Substitutions in a nanobody directed at a RelE/ParE family toxin

The target was a type II toxin-antitoxin system RelE/ParE family toxin from Alphaproteobacteria.

Target sequence: MHVRFSDTAEADLQAIYDHIEDDSPQAAQKVVDRLIFAAYQLGDFPFLGRPGKIQQTREWSVSGTSYFIVYAINDDGAHIDVETIIHTSRLFPSDEA

Starting nanobody, numbered sequentially along the chain: QVQLVESGGGVVQAGGSLRLSCAASGSLDNAENAAWYRQAPGNVRRLVAAINLDTNETNYEDSVRGRFTISRDNAENTVSLQMNSLKPEDTAIYYCNVFDGGDTPPDIGDSWGQGTQVTVSS

The two are predicted to dock like this:
Amino acid sequence: MHVRFSDTAEADLQAIYDHIEDDSPQAAQKVVDRLIFAAYQLGDFPFLGRPGKIQQTREWSVSGTSYFIVYAINDDGAHIDVETIIHTSRLFPSDEA
Amino acid sequence: QVQLVESGGGVVQAGGSLRLSCAASGSLDNAENAAWYRQAPGNVRRLVAAINLDTNETNYEDSVRGRFTISRDNAENTVSLQMNSLKPEDTAIYYCNVFDGGDTPPDIGDSWGQGTQVTVSS
């Protein structure tokens, strides 16, 4: 399947990088690279994620990180849309803290 | 902590079948996926098949789709891989593992079992 990143998901990756970079630029690069690689794996393994809290989405926790990917399998089954990438300690979709 | 033990490997002719079993020593209730991987000599360990433990949906690498079937038995606390129409290129050490929410990555060094050898002769 073809994997597409939303504008939100791209902004999330940048925010994740910036947050981790304060402590370690090397760790920031590794986490972001792993999240990107994991998102592309969903093109081959679309059912790794569980049904998400938002209808029509799935959530997949990326091993070796503290993040999960929120994604959708589109209606033709040919596309994976990465909607957002969220830290596992945060409540989603609510709690605007 | 779940320990997983692979079994059921062996030597089989091309076109033959094998059933691999993965016995868990603890509960799988907290795991998101159970999966089989394989590693041929000189290659990296690659995901072959996965079963989503919440939905029972299955995923397969393209090269095994239609030939391999992953399944789960909650009563026996096992995950199995039925391998049909085996080819010489399926020869590898097969490993099972589980994924959870970013707690234990399955590809980090010392979390793997011994595996089970599958050898497909032509």

All complexes were computer models, and all binding outcomes were predicted from them rather than measured.

Design 1 introduced p.Thr55Ser, p.Glu57Tyr and p.Asp107Ile into the starting nanobody, the initial working design. In CDR2, Thr55 had rested against target Pro51, and Glu57 had contacted target Phe47 and formed a salt bridge with Arg58; Asp107 in CDR3 had no consistent partner. The design ranked far worse and was discarded. It could not be placed reliably on the target. Losing the charge beside Arg58 may have mattered, although no substitution was isolated.

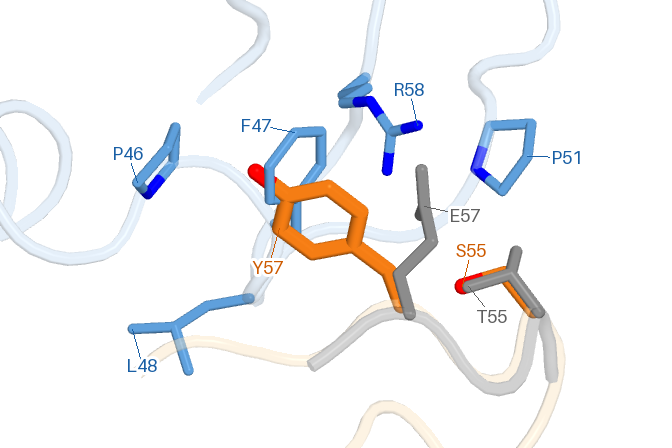
Binder p.Glu57Tyr and p.Thr55Ser near target Phe47, Pro51 and Arg58, with old side chains gray, new ones orange and target residues blue. Throughout, dashed lines are the polar contacts of just the one model drawn; the text goes by what most predictions agree on, which may be fewer bonds.

Design 2 combined p.Thr55Asp with two CDR3 substitutions, p.Gly102Asp and p.Pro105Ile. Thr55 had lain against target Pro51, while Gly102 had only grazed target residues Ser61 to Gly64, and Pro105 target Arg34. Computed binding went up, and this became the working design. Asp55 kept the Pro51 contact and formed a salt bridge with target Arg58, which binder Glu57 gave up. Asp102 formed a salt bridge with target Arg34, packed against Trp60 and Val62, and hydrogen-bonded to the Ser61 backbone and to Ser63, including its backbone. Ile105 had no consistent contact. Pairing acids with arginines plausibly helped, but the gain belonged to the three substitutions together.

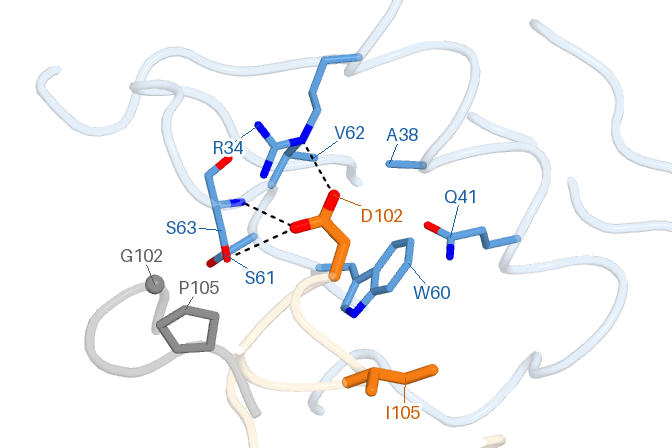
Binder p.Gly102Asp and p.Pro105Ile with target Arg34, Trp60, Ser61, Val62 and Ser63.

Design 3 carried p.Asp55Gln, p.Gly101Ser and p.Thr104Trp. Asp55 had engaged target Pro51 and Arg58; in CDR3, the Gly101 backbone had hydrogen-bonded to target Trp60, and Thr104 had brushed target Leu48. By the score, the result was far inferior to the working design. No dependable complex emerged, perhaps because glutamine removed a charge pair or tryptophan crowded the loop.

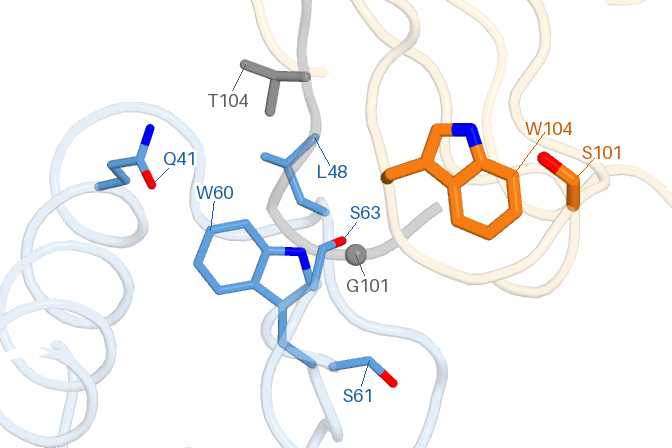
Binder p.Thr104Trp and p.Gly101Ser near target Gln41, Leu48, Trp60 and Ser61.

Design 4 comprised p.Glu32Ser in CDR1, p.Asn52Pro in CDR2 and p.Asp103Leu in CDR3. Asn52 had hydrogen-bonded to the backbone of the target loop at Phe47, Leu48 and Gly49, whereas Glu32 and Asp103 had only skimmed target Ser61 and Ser63, respectively. Computed binding fell sharply. The nanobody's position became uncertain. Proline cannot donate hydrogen bonds and restricts the backbone, making it a plausible, though unproven, cause.

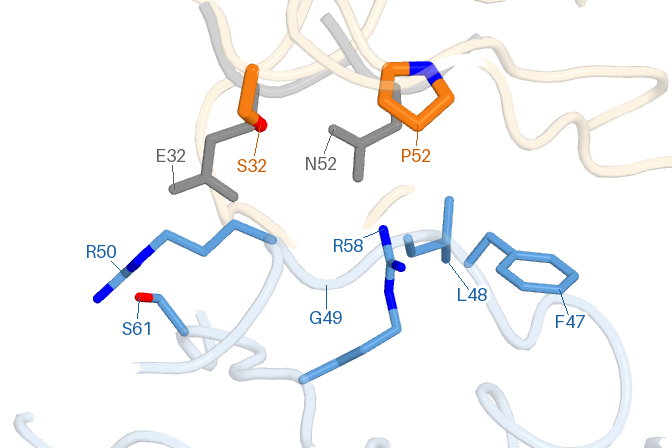
Binder p.Asn52Pro and p.Glu32Ser near target Phe47, Leu48, Gly49 and Ser61.

Design 5 altered CDR3 through p.Phe99Leu, p.Asp100Gln and p.Asp102Glu. Phe99 had packed against target Leu48, Asp100 had grazed target Ser63, and Asp102 had bridged to target Arg34 while contacting Trp60 to Ser63. It ranked worse and was not retained. Leu99 and Gln100 preserved their predecessors' contacts. Glu102 kept the salt bridge and packed against target Ala38, Trp60, Val62 and Ser63, but lost the hydrogen bonds to Ser61 and Ser63. Binder Thr104 gained a hydrogen bond to target Gln41 and contact with Phe45. The longer acid may have preserved the charge pair at the expense of backbone alignment, though the other substitutions could also have contributed.

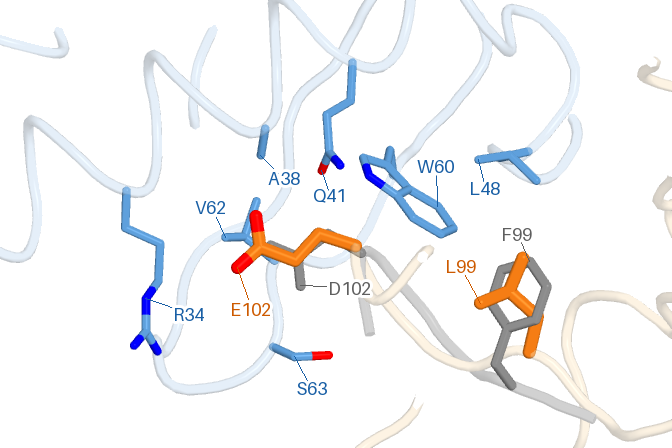
Binder p.Asp102Glu and p.Phe99Leu with target Arg34, Ala38, Leu48, Trp60 and Ser63.

Design 6 brought together p.Asn52Leu, p.Asn59Thr and p.Asp102Thr. Asn52 had bonded to the target's Phe47 to Gly49 backbone, and Asp102 to target Arg34, Ser61 and Ser63. Asn59, in CDR2, had packed against target Phe45 and Phe47 and hydrogen-bonded to the latter's backbone. The combination ranked far below the working design. It gave no credible binding mode, probably because two amides and a charge were removed at once.

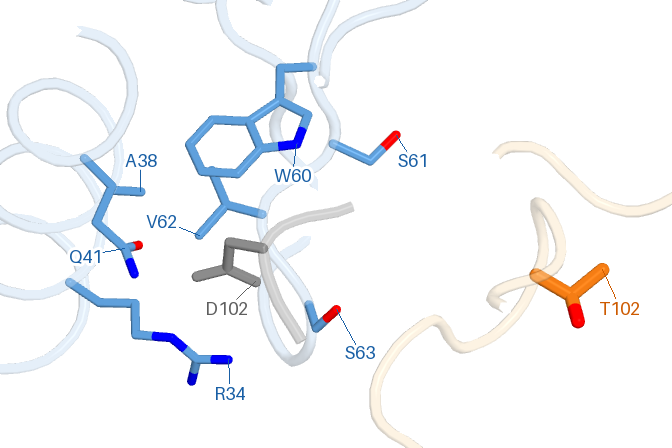
Binder p.Asp102Thr near target Arg34, Trp60, Ser61 and Ser63.

In design 7, the substitutions were p.Asn33Phe, p.Asn52Asp and p.Thr58Val. Asn33, in CDR1, had packed against target Leu48 and hydrogen-bonded to its backbone; Asn52 had bonded to the same loop, and Thr58, in CDR2, had scarcely reached target Phe47. Computed binding dropped steeply. The model did not settle on an orientation. Neither phenylalanine nor charged aspartate has a side-chain donor for a backbone carbonyl, which may explain the loss.

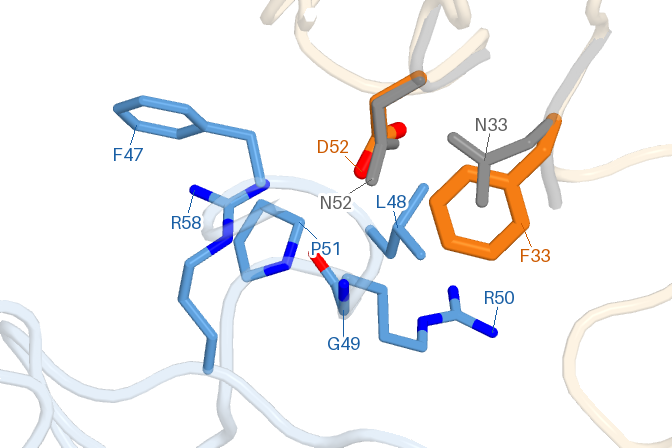
Binder p.Asn52Asp and p.Asn33Phe near target Phe47, Leu48 and Gly49.

Design 8 contained only p.Asn52Gly, at the residue that had hydrogen-bonded to the backbone of target Phe47, Leu48 and Gly49. This variant was far inferior by the score. Gly52 made no lasting contact, and binder Asn33 also lost its packing against target Leu48. The Asn52 amide therefore appeared to hold the loop in place for its neighbor as well, consistent with the poor ranks of the combinations containing proline, leucine or aspartate here.

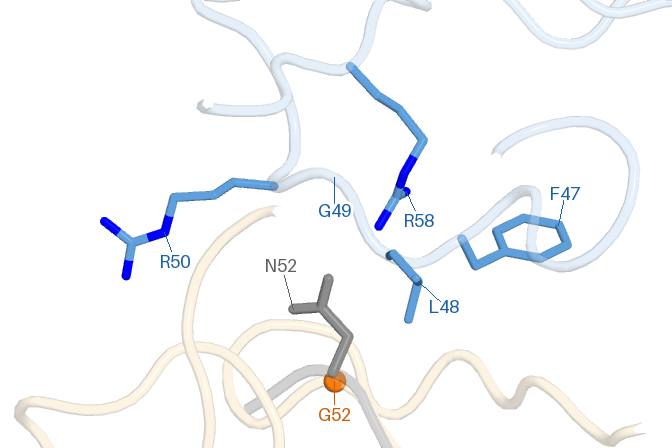
Binder p.Asn52Gly with target Phe47, Leu48 and Gly49.

Design 9 joined p.Asp55Asn, p.Gly101Ile and p.Asp102Ser. The two aspartates had formed salt bridges with target Arg58 and Arg34, respectively, and the Gly101 backbone had bonded to target Trp60. It ranked much worse. No reliable arrangement was found; the loss of both charge pairs was a likely contributor, inseparable from any effect of the branched isoleucine.

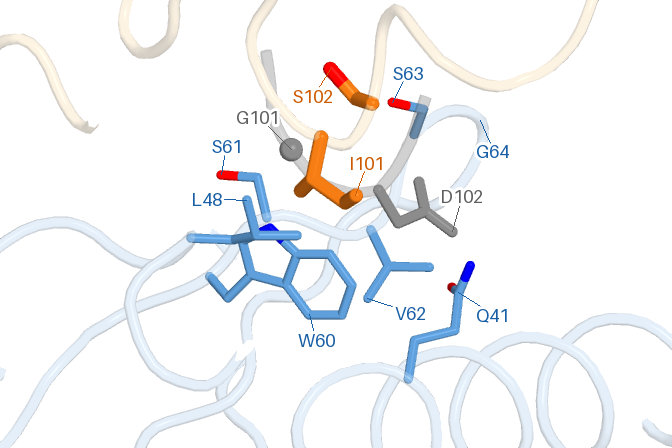
Binder p.Asp102Ser and p.Gly101Ile near target Trp60, Ser61, Val62 and Ser63.

Design 10 made the single substitution p.Asn33Asp. Asn33 had lain against target Leu48 and hydrogen-bonded to its backbone. Computed binding went down by a large margin. The complex was no longer modeled with confidence. Because the two side chains are almost identical in shape, the likely cause was the exchange of a neutral hydrogen-bond donor for a negative charge beside the target backbone.

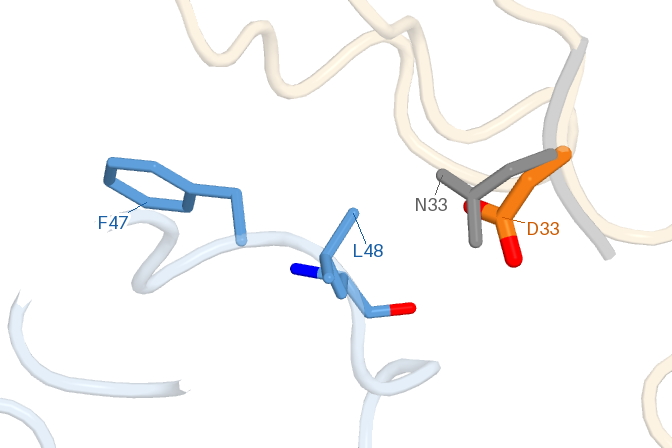
Binder p.Asn33Asp near target Phe47 and Leu48.

Design 11 consisted of p.Glu32Asp, p.Asp54Glu and p.Asp55Lys. Glu32 had grazed target Ser61. Asp54, in CDR2, had packed against target Arg50 and Pro51 and formed a salt bridge with Arg50, while Asp55 had paired with target Arg58. The score placed this design far below the working design. Its placement was unresolved. Lysine could have been repelled by the arginines, although the altered lengths of the two acids may also have mattered.

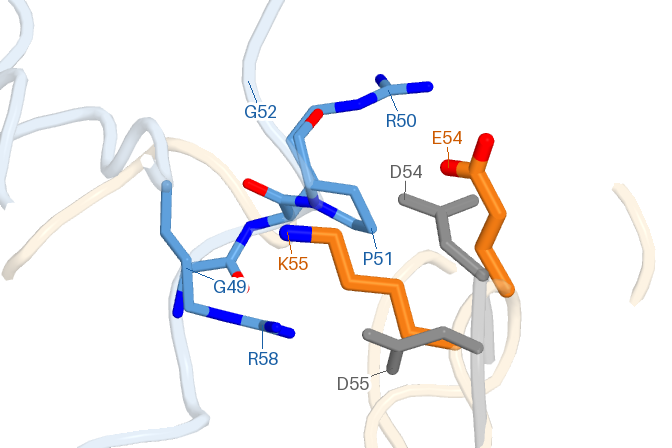
Binder p.Asp54Glu and p.Asp55Lys near target Arg50, Pro51 and Arg58.

Design 12 changed CDR2 through p.Asn52Asp, p.Asp54Leu and p.Asp55Leu. The original residues had engaged the target's Phe47 to Gly49 backbone, Arg50 and Arg58, respectively. A large fall in computed binding followed. No convincing complex formed, presumably because leucines could not pair with the arginines and aspartate could not replace the amide donor.

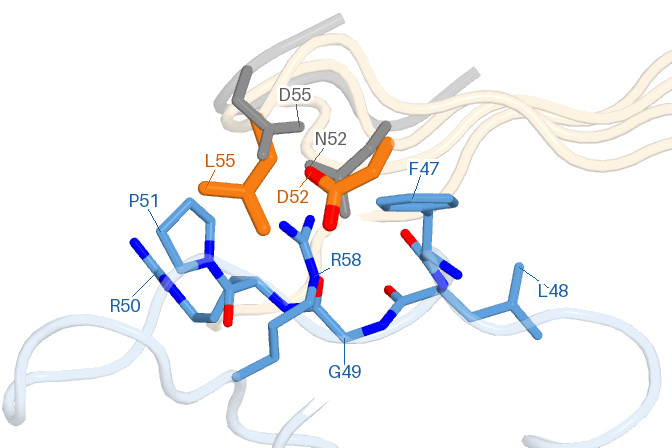
Binder p.Asn52Asp and p.Asp55Leu near target Phe47, Gly49, Pro51 and Arg58.

Design 13 incorporated p.Ala50Ser in CDR2, p.Asp54Gln and p.Phe99Trp. Ala50 had lightly touched target Leu48, Phe99 had packed against it, and Asp54 had bridged to target Arg50. This design ranked far worse. The binding mode was uncertain, and either the lost charge or the larger ring beside Leu48 could have been responsible.

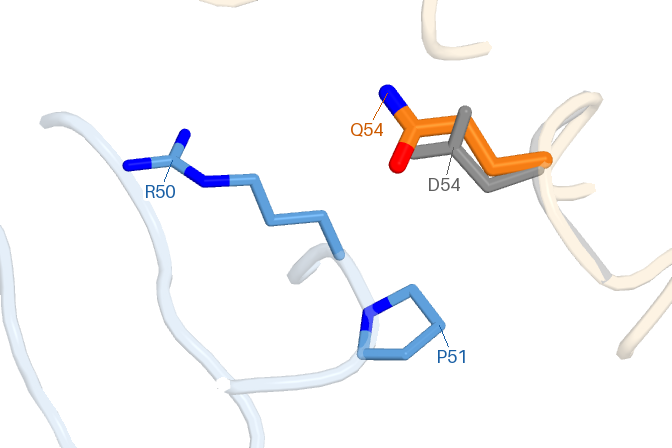
Binder p.Asp54Gln with target Arg50 and Pro51.

Design 14 tested p.Thr58Val alone, at a residue that had made only glancing contact with target Phe47. Computed binding was essentially unchanged, and the working design was kept. Val58 was equally peripheral, suggesting that the threonine hydroxyl contributed little and that the fall in design 7 arose from replacing one or both asparagines.

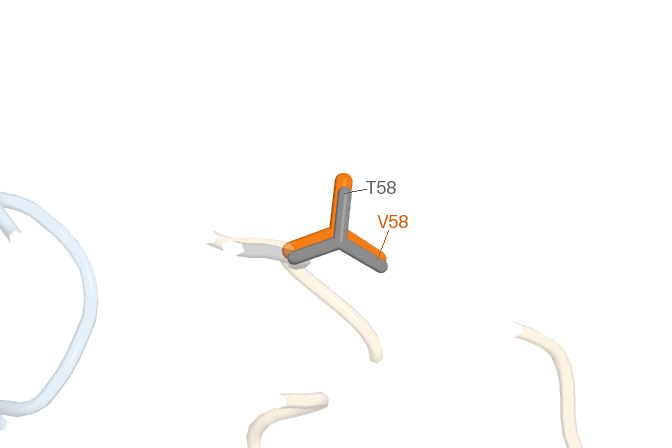
Binder p.Thr58Val, with no target residue close enough to be drawn.

Design 15 grouped p.Asp54Tyr, p.Asn59Val and p.Asp102Pro. The aspartates had paired with target Arg50 and Arg34, respectively, and Asn59 had contacted target Phe45 and Phe47. The variant proved far inferior by the score. It lacked a well-defined position on the target. Two charges and an amide had been removed, and proline may also have disrupted backbone pairing with target Ser61.

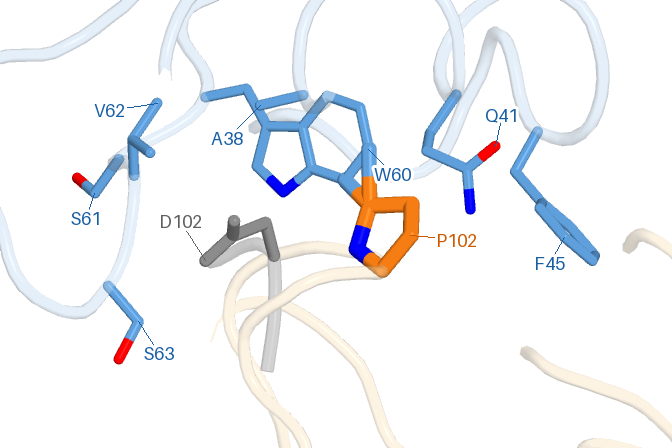
Binder p.Asp102Pro near target Trp60, Ser61, Val62 and Ser63.

Design 16 introduced only p.Gly101Asp, at the CDR3 glycine whose backbone had hydrogen-bonded to target Trp60. It ranked better and became the working design. Asp101 packed against target Ser61 and Ser63 in place of that bond, while binder Phe99 and Thr104 both gained contact with target Trp60. Asp102 lost one hydrogen bond to target Ser63 but kept that to its backbone, and gained one through its own backbone to target Gln41. The short polar side chain seemed to reseat CDR3 more snugly around Trp60. Serine and isoleucine had been tried here only in combinations, so the need for an acid remained open.

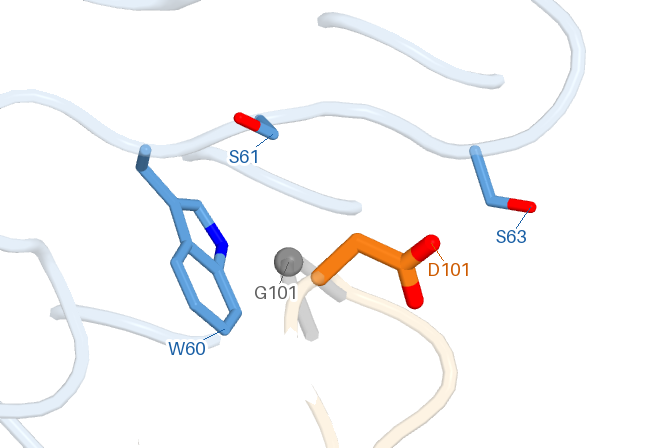
Binder p.Gly101Asp with target Trp60, Ser61 and Ser63.

Design 17 applied p.Asp102Val to this working design. Asp102 had formed a salt bridge with target Arg34, packed against Ala38, Trp60 and Val62, and hydrogen-bonded to Gln41, Ser61 and Ser63. Computed binding went down sharply, and the substitution was dropped. Val102 merely brushed target Ser61, and binder Thr104 lost its contact with target Trp60. A branched nonpolar side chain apparently could not anchor the loop as the short acid had.

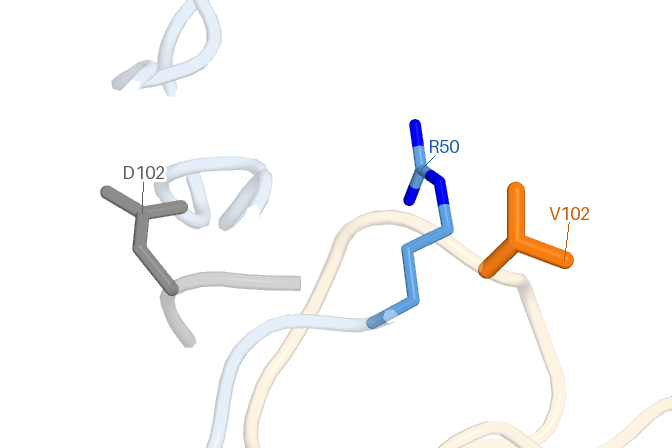
Binder p.Asp102Val, with target Arg50 drawn.

Design 16 was the best overall, carrying p.Thr55Asp, p.Gly101Asp, p.Gly102Asp and p.Pro105Ile. It ranked far better than the starting nanobody, although its predicted interface was only moderately confident.

Final sequence: QVQLVESGGGVVQAGGSLRLSCAASGSLDNAENAAWYRQAPGNVRRLVAAINLDDNETNYEDSVRGRFTISRDNAENTVSLQMNSLKPEDTAIYYCNVFDDDDTIPDIGDSWGQGTQVTVSS

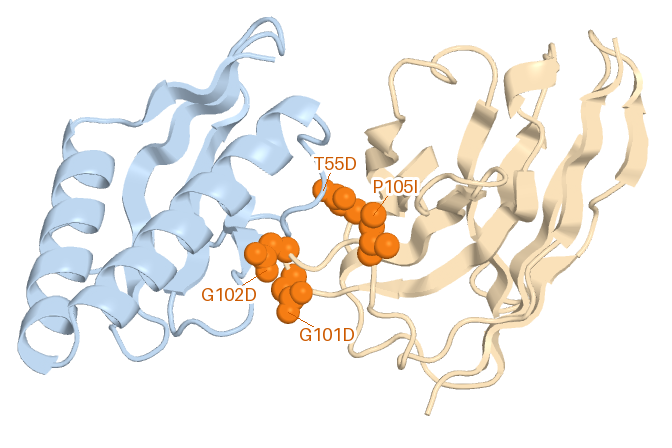
The final complex, with the target pale blue, the binder pale orange and side chains differing from the start as orange spheres.

The predictions favored a binder that engaged two areas of this target. At the target loop from Phe45 to Pro51, they favored neutral amides at binder Asn33 and Asn52 for hydrogen bonding to the backbone; a single substitution at either was very costly. Binder Asn59 also bonded to this loop, and Leu47, Glu57, Glu61 and Phe99 packed against its hydrophobic side chains, although none was tested alone. Acids were retained near the adjacent arginines, with binder Asp55 bridging to target Arg58 and Asp54 resting on target Pro51, the latter without its earlier salt bridge.

At the target's Trp60 to Ser63 segment and the helix bearing Arg34, the predictions favored aspartate at binder positions 101 and 102, flanked by Phe99 and Thr104 against target Trp60. Position 102 appeared to need both negative charge and short reach. Binder position 58 accepted threonine or valine, and Ile105 had no demonstrated role. The changes to avoid were loss of the amide at position 33 or 52, a nonpolar residue at position 102 and, on the weaker evidence of combined substitutions, neutral or positive residues in place of Asp54 and Asp55.